Q: The target is a YdhG-like domain-containing protein from Bacteroidota: MTPPSQLDQFLASYDEQIIYNALVLRELVISTLPDITEQIDVSAKMIAYCYGNKYAELICVIIPSKKGLKLGFNRGTSLPDPNGLLKGTGKISRYVEIKKTEDIQDPAVKVLIEEGLKLYREQITK

The starting design is an 87-residue minibinder: MEALVRSFSRRQRRALSRRLRRAAMRAQRRELMADEGDDELEDDGAGADGAGDPAVNEVVDYMARLAPADVPEFFSEVYTLEEILSQ

A model of the two together, with the target as the first chain:
Amino acid sequence: MTPPSQLDQFLASYDEQIIYNALVLRELVISTLPDITEQIDVSAKMIAYCYGNKYAELICVIIPSKKGLKLGFNRGTSLPDPNGLLKGTGKISRYVEIKKTEDIQDPAVKVLIEEGLKLYREQITK
Amino acid sequence: MEALVRSFSRRQRRALSRRLRRAAMRAQRRELMADEGDDELEDDGAGADGAGDPAVNEVVDYMARLAPADVPEFFSEVYTLEEILSQ
């Protein structure tokens, strides 16, 4: 019997559809971002994807909640968003709202993740 | 304050970094969830991490009081300024 992973334990309290969508979204993020570090942040109740510990090294976060699932970008106002997927009221952060599995299949979601990586790479070369 | 932070051991630097990152990540979640009224996070400042180290606590308290323009440059090597001060 394999013990539950930290990811399994983190997701266990959410509705089954939210868990499923979180895992599908997770696979998209990991497959899109080479060598990305995944950090299960129990204190902030989110899954962080980063290349280091500094804020500029954070690419995106997955935020499950009782009502749904968000893919967050800490510098979302700096991302190109020609398809209008980004929502939010933060000063610099934005998110994509995921209501159903098909939302994750929209190619624009993967493009936003790629643009997040591009923004990070531009910042570390300065 | 600079002399104090520069004198920190590797353990103290890790504790300080973890506490500031924890606060920044919690603030980010709150910002991203603000339009939904989701209140799943409790108000919890220094929690479980390093609360017993008075020198680390002093630096955390000092940083919490600063305006963004007042943050000393030596912190930029370890911490993001936006995460430390205000959003």

How does it sit?

A: Mainly along its second helix. Binder M25, L32 and M33 lie against target strands, flanked by polar contacts from binder arginines and acidic residues. All structures and binding changes here are computed predictions, not observations.

Q: Do R to H at position 26, E to R at 31, M to L at 33 and E to D at 83 make the association less stable?

A: Yes, far less stable in the prediction. Binder R26 and E31 originally hydrogen-bond to target S43 and S93 respectively. The variant has no reliable placement, and no single mutation can be blamed.

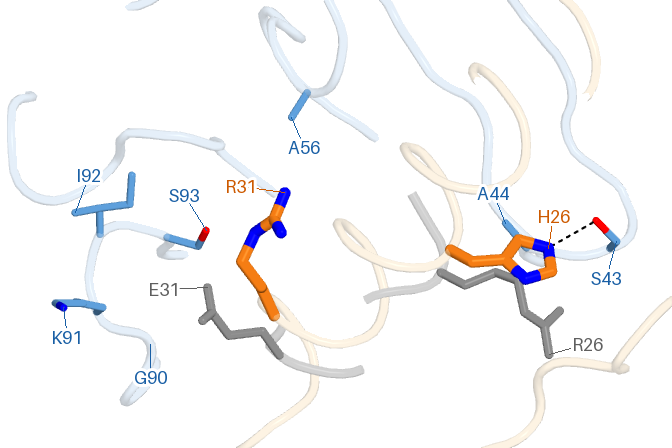
R to H at position 26 and E to R at 31 near target S43 and S93, with old side chains gray, new ones orange and target residues blue. Throughout, dashed lines are the polar contacts of just the one model drawn; the text counts only contacts that most of the models share.

Q: With R to E at positions 21 and 26, L to R at 32 and E to L at 83, is the binder less sticky?

A: Yes, predicted far less sticky, with no dependable pose. Two hydrogen-bonding arginines reverse charge, and a charge replaces the leucine against target I63; either could hurt.

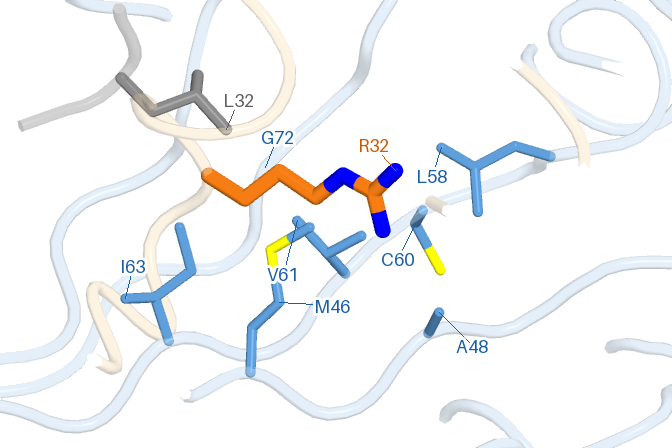
L to R at position 32, overlaid on the earlier pose near target V61, I63 and G72.

Q: Would E to K at position 36 make binding worse or better?

A: Far worse, the model predicts, with no convincing arrangement. The glutamate forms a salt bridge with target K70, which lysine would probably repel.

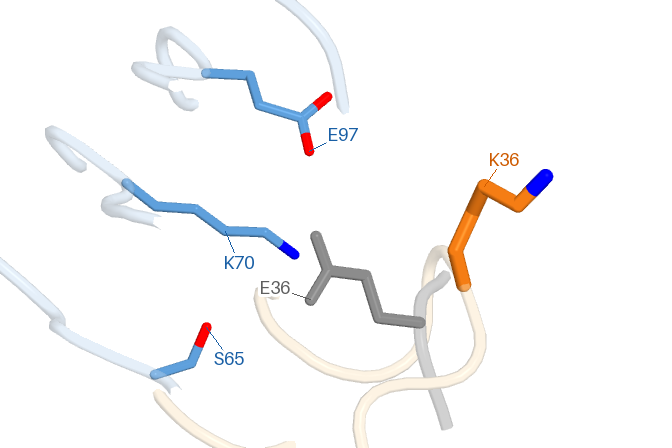
E to K at position 36, with target S65, K70 and E97.

Q: Is the variant with R to I at position 26 predicted to bind better?

A: No, predicted far worse, and its placement is uncertain. Arginine hydrogen-bonds to the side chain and backbone of target S43. Isoleucine's side chain cannot, suggesting those bonds help anchor the helix.

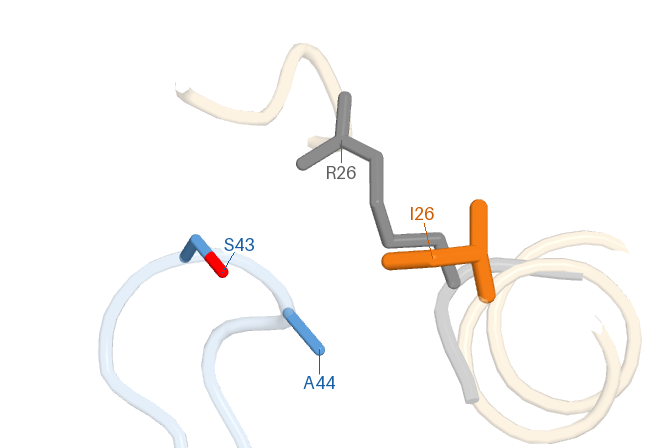
R to I at position 26, with target S43 and A44.

Q: Do L to I at position 32, D to E at 35, E to D at 36 and D to L at 38 destabilize the association?

A: No, predicted stability is about the same, so the start remains the running best. Binder I32 still touches target I63 and Y95, and binder D36 keeps the bridge to target K70. Position 35 loses its own bridge, perhaps offset by binder L38 meeting target K67.

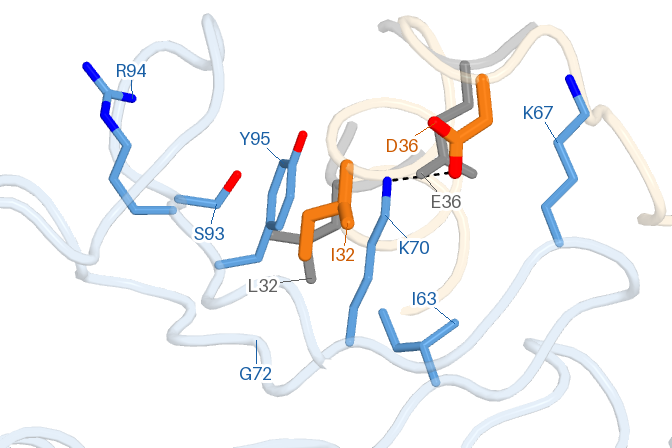
L to I at position 32 and E to D at 36, with target I63, K70 and Y95.

Q: With Q to L at position 28, E to D at 36, V to I at 56 and P to L at 68, is the binder less sticky?

A: No, predicted far stickier, and all four carry forward in the running best. Binder L28 keeps contact with target N74 and adds M46, a suitably nonpolar partner. Binder D36 retains its salt bridge without crowding target E97's like charge. Positions 56 and 68 make no lasting contact, but the credit cannot be divided.

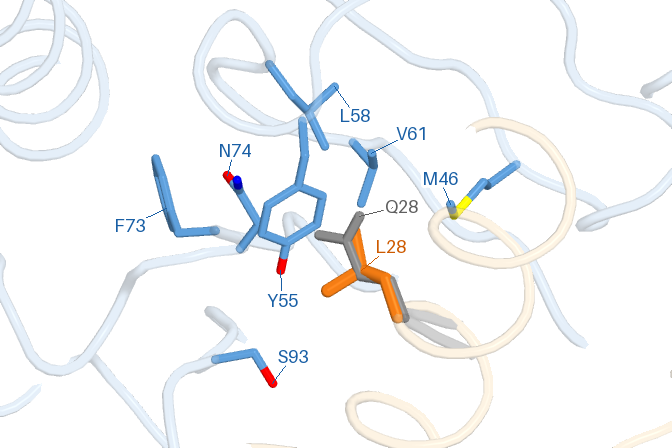
Q to L at position 28, with target M46 and N74.

Q: Would E to P at position 31, E to D at 40, D to M at 44 and E to W at 82 be worse or better?

A: Far worse, as modelled. Proline loses the hydrogen bonds to target K91 and S93 and may distort the helix. Tryptophan gives up a bond to target Y55's backbone, and binder R26 lets go of target S43.

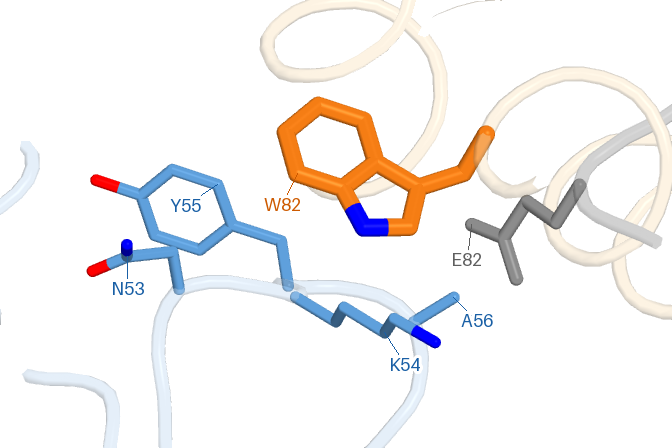
E to W at position 82, with target N53, K54 and Y55.

Q: Is A to Y at position 24, with L to V at 32, M to E at 33 and D to T at 35, predicted better?

A: No, predicted far worse. The tyrosine reaches more of the target, but the pose shifts, valine covers less than leucine, and positions 33 and 35 disengage.

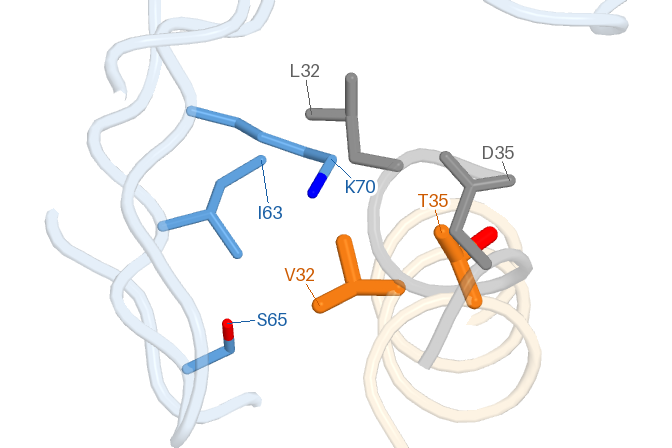
L to V at position 32 and D to T at 35 near target I63 and K70, with the old binder overlaid on the new pose.

Q: Does R to N at position 21 make the association less stable?

A: Yes, computed stability falls sharply. Arginine hydrogen-bonds to target Q39 and the backbone of N53. Asparagine only grazes that loop, apparently too short to make those bonds.

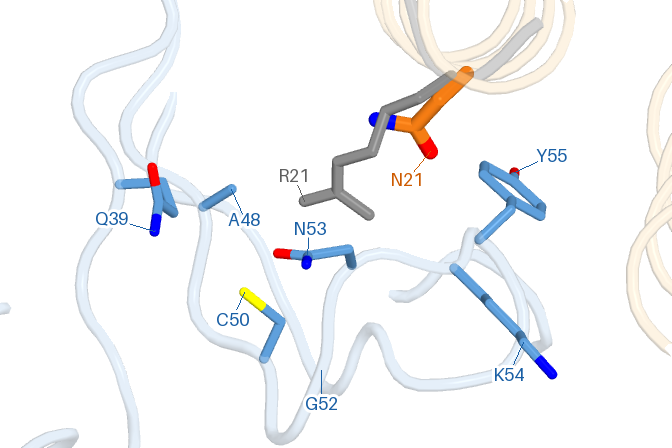
R to N at position 21, with target Q39 and N53.

Q: Is the binder less sticky with R to Y at position 22, M to I at 25, V to A at 78 and E to D at 83?

A: Yes, predicted much less sticky. Position 22 loses its hydrogen bond to target S43, 25 leaves target L58, and 78 leaves target Y55. A new salt bridge from binder D83 to target K54 evidently cannot compensate.

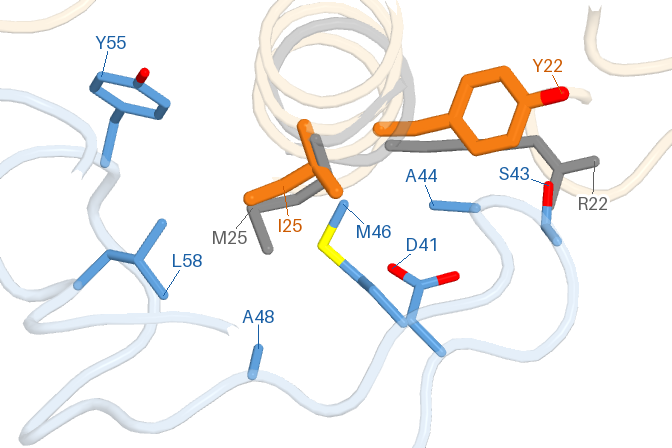
M to I at position 25 and R to Y at 22, with target S43, M46 and L58.

Q: Would L to I at position 32, F to L at 75, Y to L at 79 and E to T at 82 worsen or improve binding?

A: Worsen it greatly, by prediction. Positions 75 and 82 lose target Y55, though binder L79 now touches it, and isoleucine misses target S93 and R94. Thinner packing from both helices may be responsible.

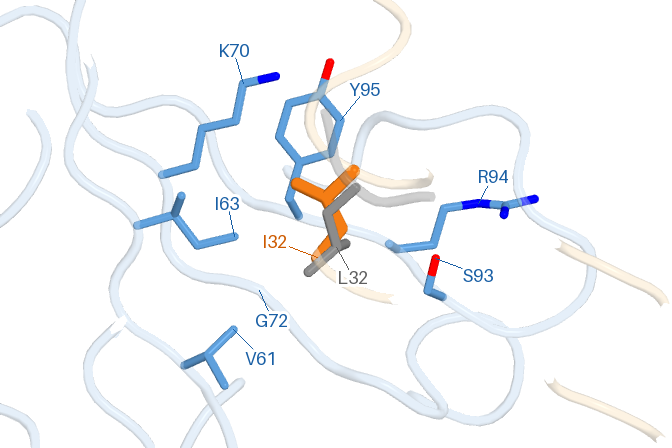
L to I at position 32, with target I63, S93, R94 and Y95.

Q: Is R to A at position 21, with D to Q at 35, P to W at 72 and F to V at 75, predicted better?

A: No, predicted far worse. Tryptophan finds target Y55, A56 and N74, but alanine cannot replace arginine's hydrogen bonds, and valine falls short of target Y55 and I92.

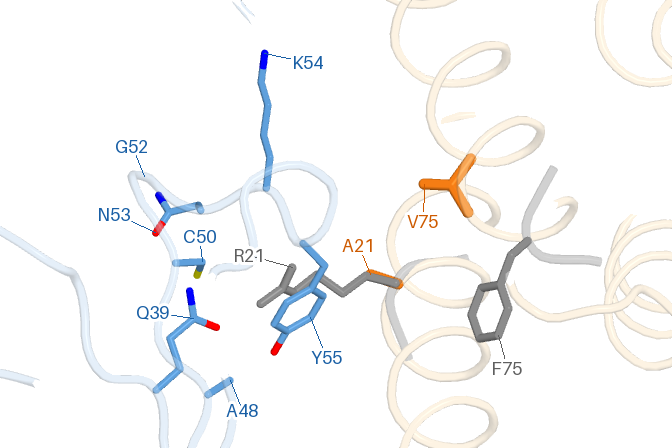
R to A at position 21 and F to V at 75, with target Q39, N53 and Y55.

Q: Does L to V at position 32 alone destabilize the association?

A: Yes, it is predicted less stable. Valine keeps target I63 and Y95 but misses G72, S93 and R94, suggesting that reach matters alongside nonpolar character.

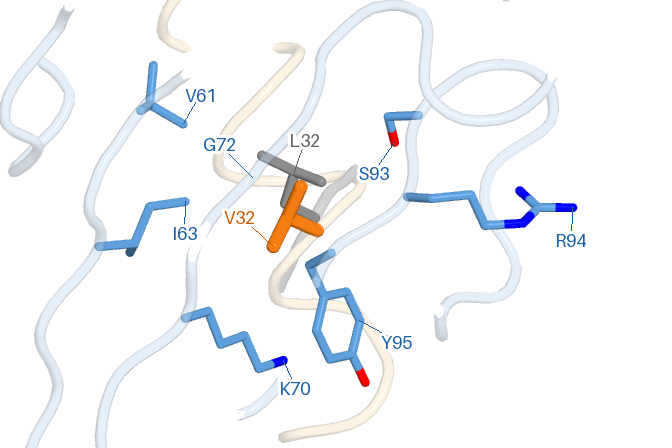
L to V at position 32, with target I63, G72 and Y95.

Q: With L to D at position 32, D to E at 36 and 49, and Y to F at 62, does stickiness drop?

A: Yes, predicted stickiness drops steeply, and no trustworthy pose emerges. Burying aspartate where leucine meets target I63 and Y95 is probably costly, though that mutation is not isolated.

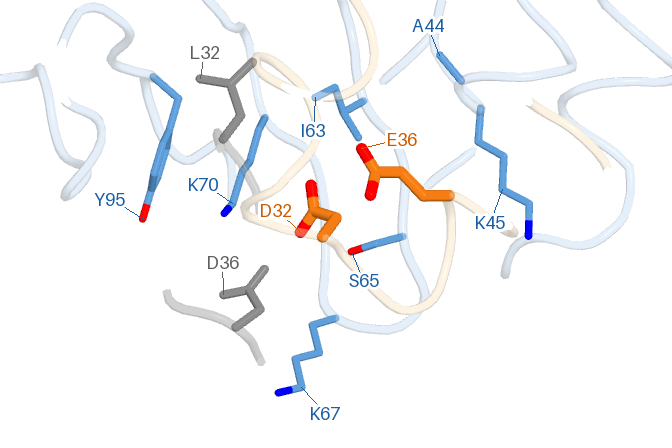
L to D at position 32 and D to E at 36, overlaid on the earlier pose near target I63, K70 and Y95.

Q: Would L to Y at position 28 make the binder worse or better?

A: Far worse, the model predicts. Tyrosine trades target M46 for Y55, L58 and V61 and bonds to N74's backbone, but binder R21 loses target Q39 and N53. The larger ring may dislodge that anchor.

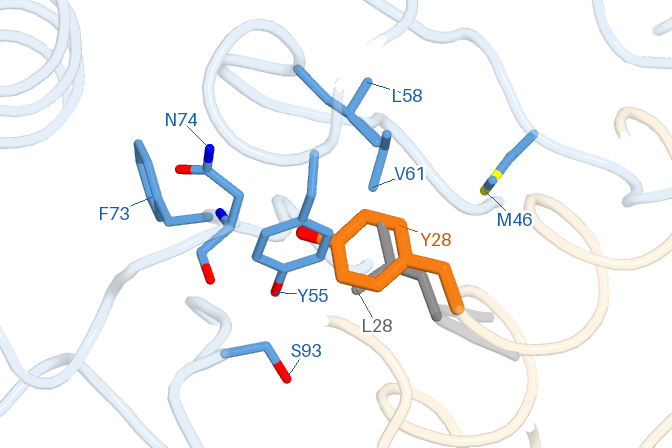
L to Y at position 28, with target M46, Y55, L58 and N74.

Q: Is the variant with E to Q at position 82 predicted to bind better?

A: Yes, predicted better, and it becomes the running best. Glutamine keeps contact with target K54 and the bond to Y55's backbone, while binder E83 gains a salt bridge to target K54. Removing the neighbouring charge may favor that pairing.

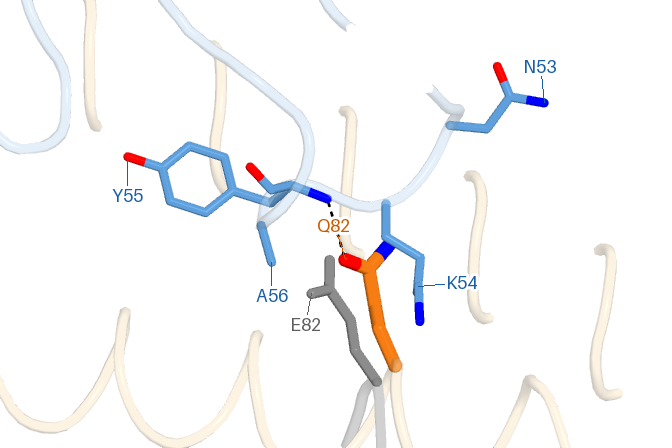
E to Q at position 82, with target K54 and Y55.

Q: Do A to L at position 24, L to M at 28, D to W at 36 and L to D at 41 lower stability?

A: Yes, modelled stability is far lower. Tryptophan packs broadly but forfeits position 36's bridge to target K70, although binder D35 gains one. Position 28 also leaves target M46, and binder R26 loses its bonds to target S43.

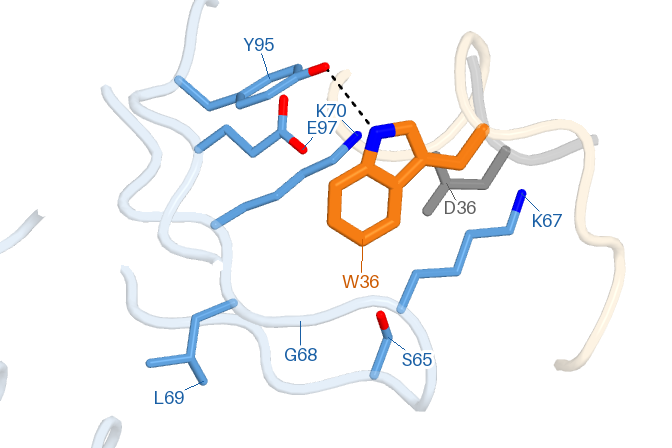
D to W at position 36, with target K67, K70 and E97.

Q: Is the binder less sticky with M to Y at position 25, E to W at 31, V to D at 71 and F to I at 75?

A: Yes, predicted far less sticky. Positions 25 and 75 keep their partners, but tryptophan loses glutamate's hydrogen bonds to the target backbone at K91, I92 and S93, one plausible cause.

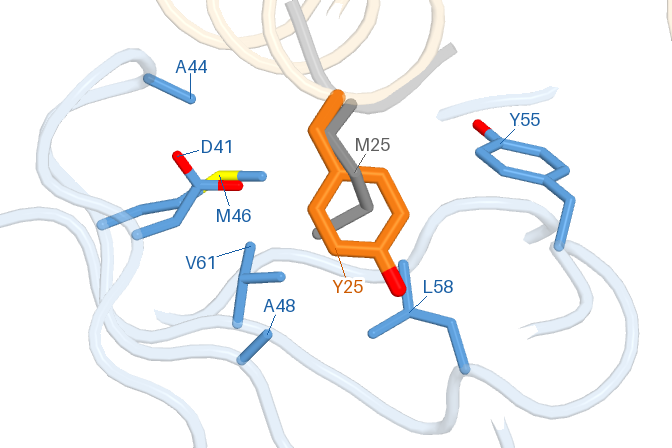
M to Y at position 25, with target M46, Y55 and L58.

Q: Which design is best overall?

A: The one with Q to L at position 28, E to D at 36, V to I at 56, P to L at 68 and E to Q at 82, predicted to bind far better than the start: MEALVRSFSRRQRRALSRRLRRAAMRALRRELMADDGDDELEDDGAGADGAGDPAINEVVDYMARLALADVPEFFSEVYTLQEILSQ

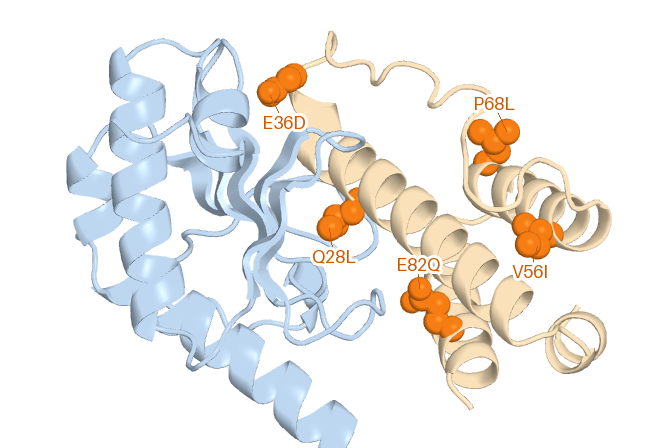
The final complex, target pale blue and binder pale orange, with side chains that differ from the start as orange spheres.

Q: What does this target want from a binder?

A: The predictions favor a nonpolar centre: binder L32 and M33 on target I63, and binder M25 and L28 on target M46. Around it, they favor long arginines at 21 and 26 bonding to target Q39, N53 and S43, glutamate at 31 for the target's K91 loop, and an acid at 36 facing target K70. On the fourth helix, binder F75, V78 and Y79 cover target Y55, while binder Q82 and E83 engage target K54.

They disfavor shortening either arginine, lysine at 36, tyrosine at 28, and a smaller or, probably, charged residue at 32. Extra packing from bulky rings does not appear to repay lost polar anchors.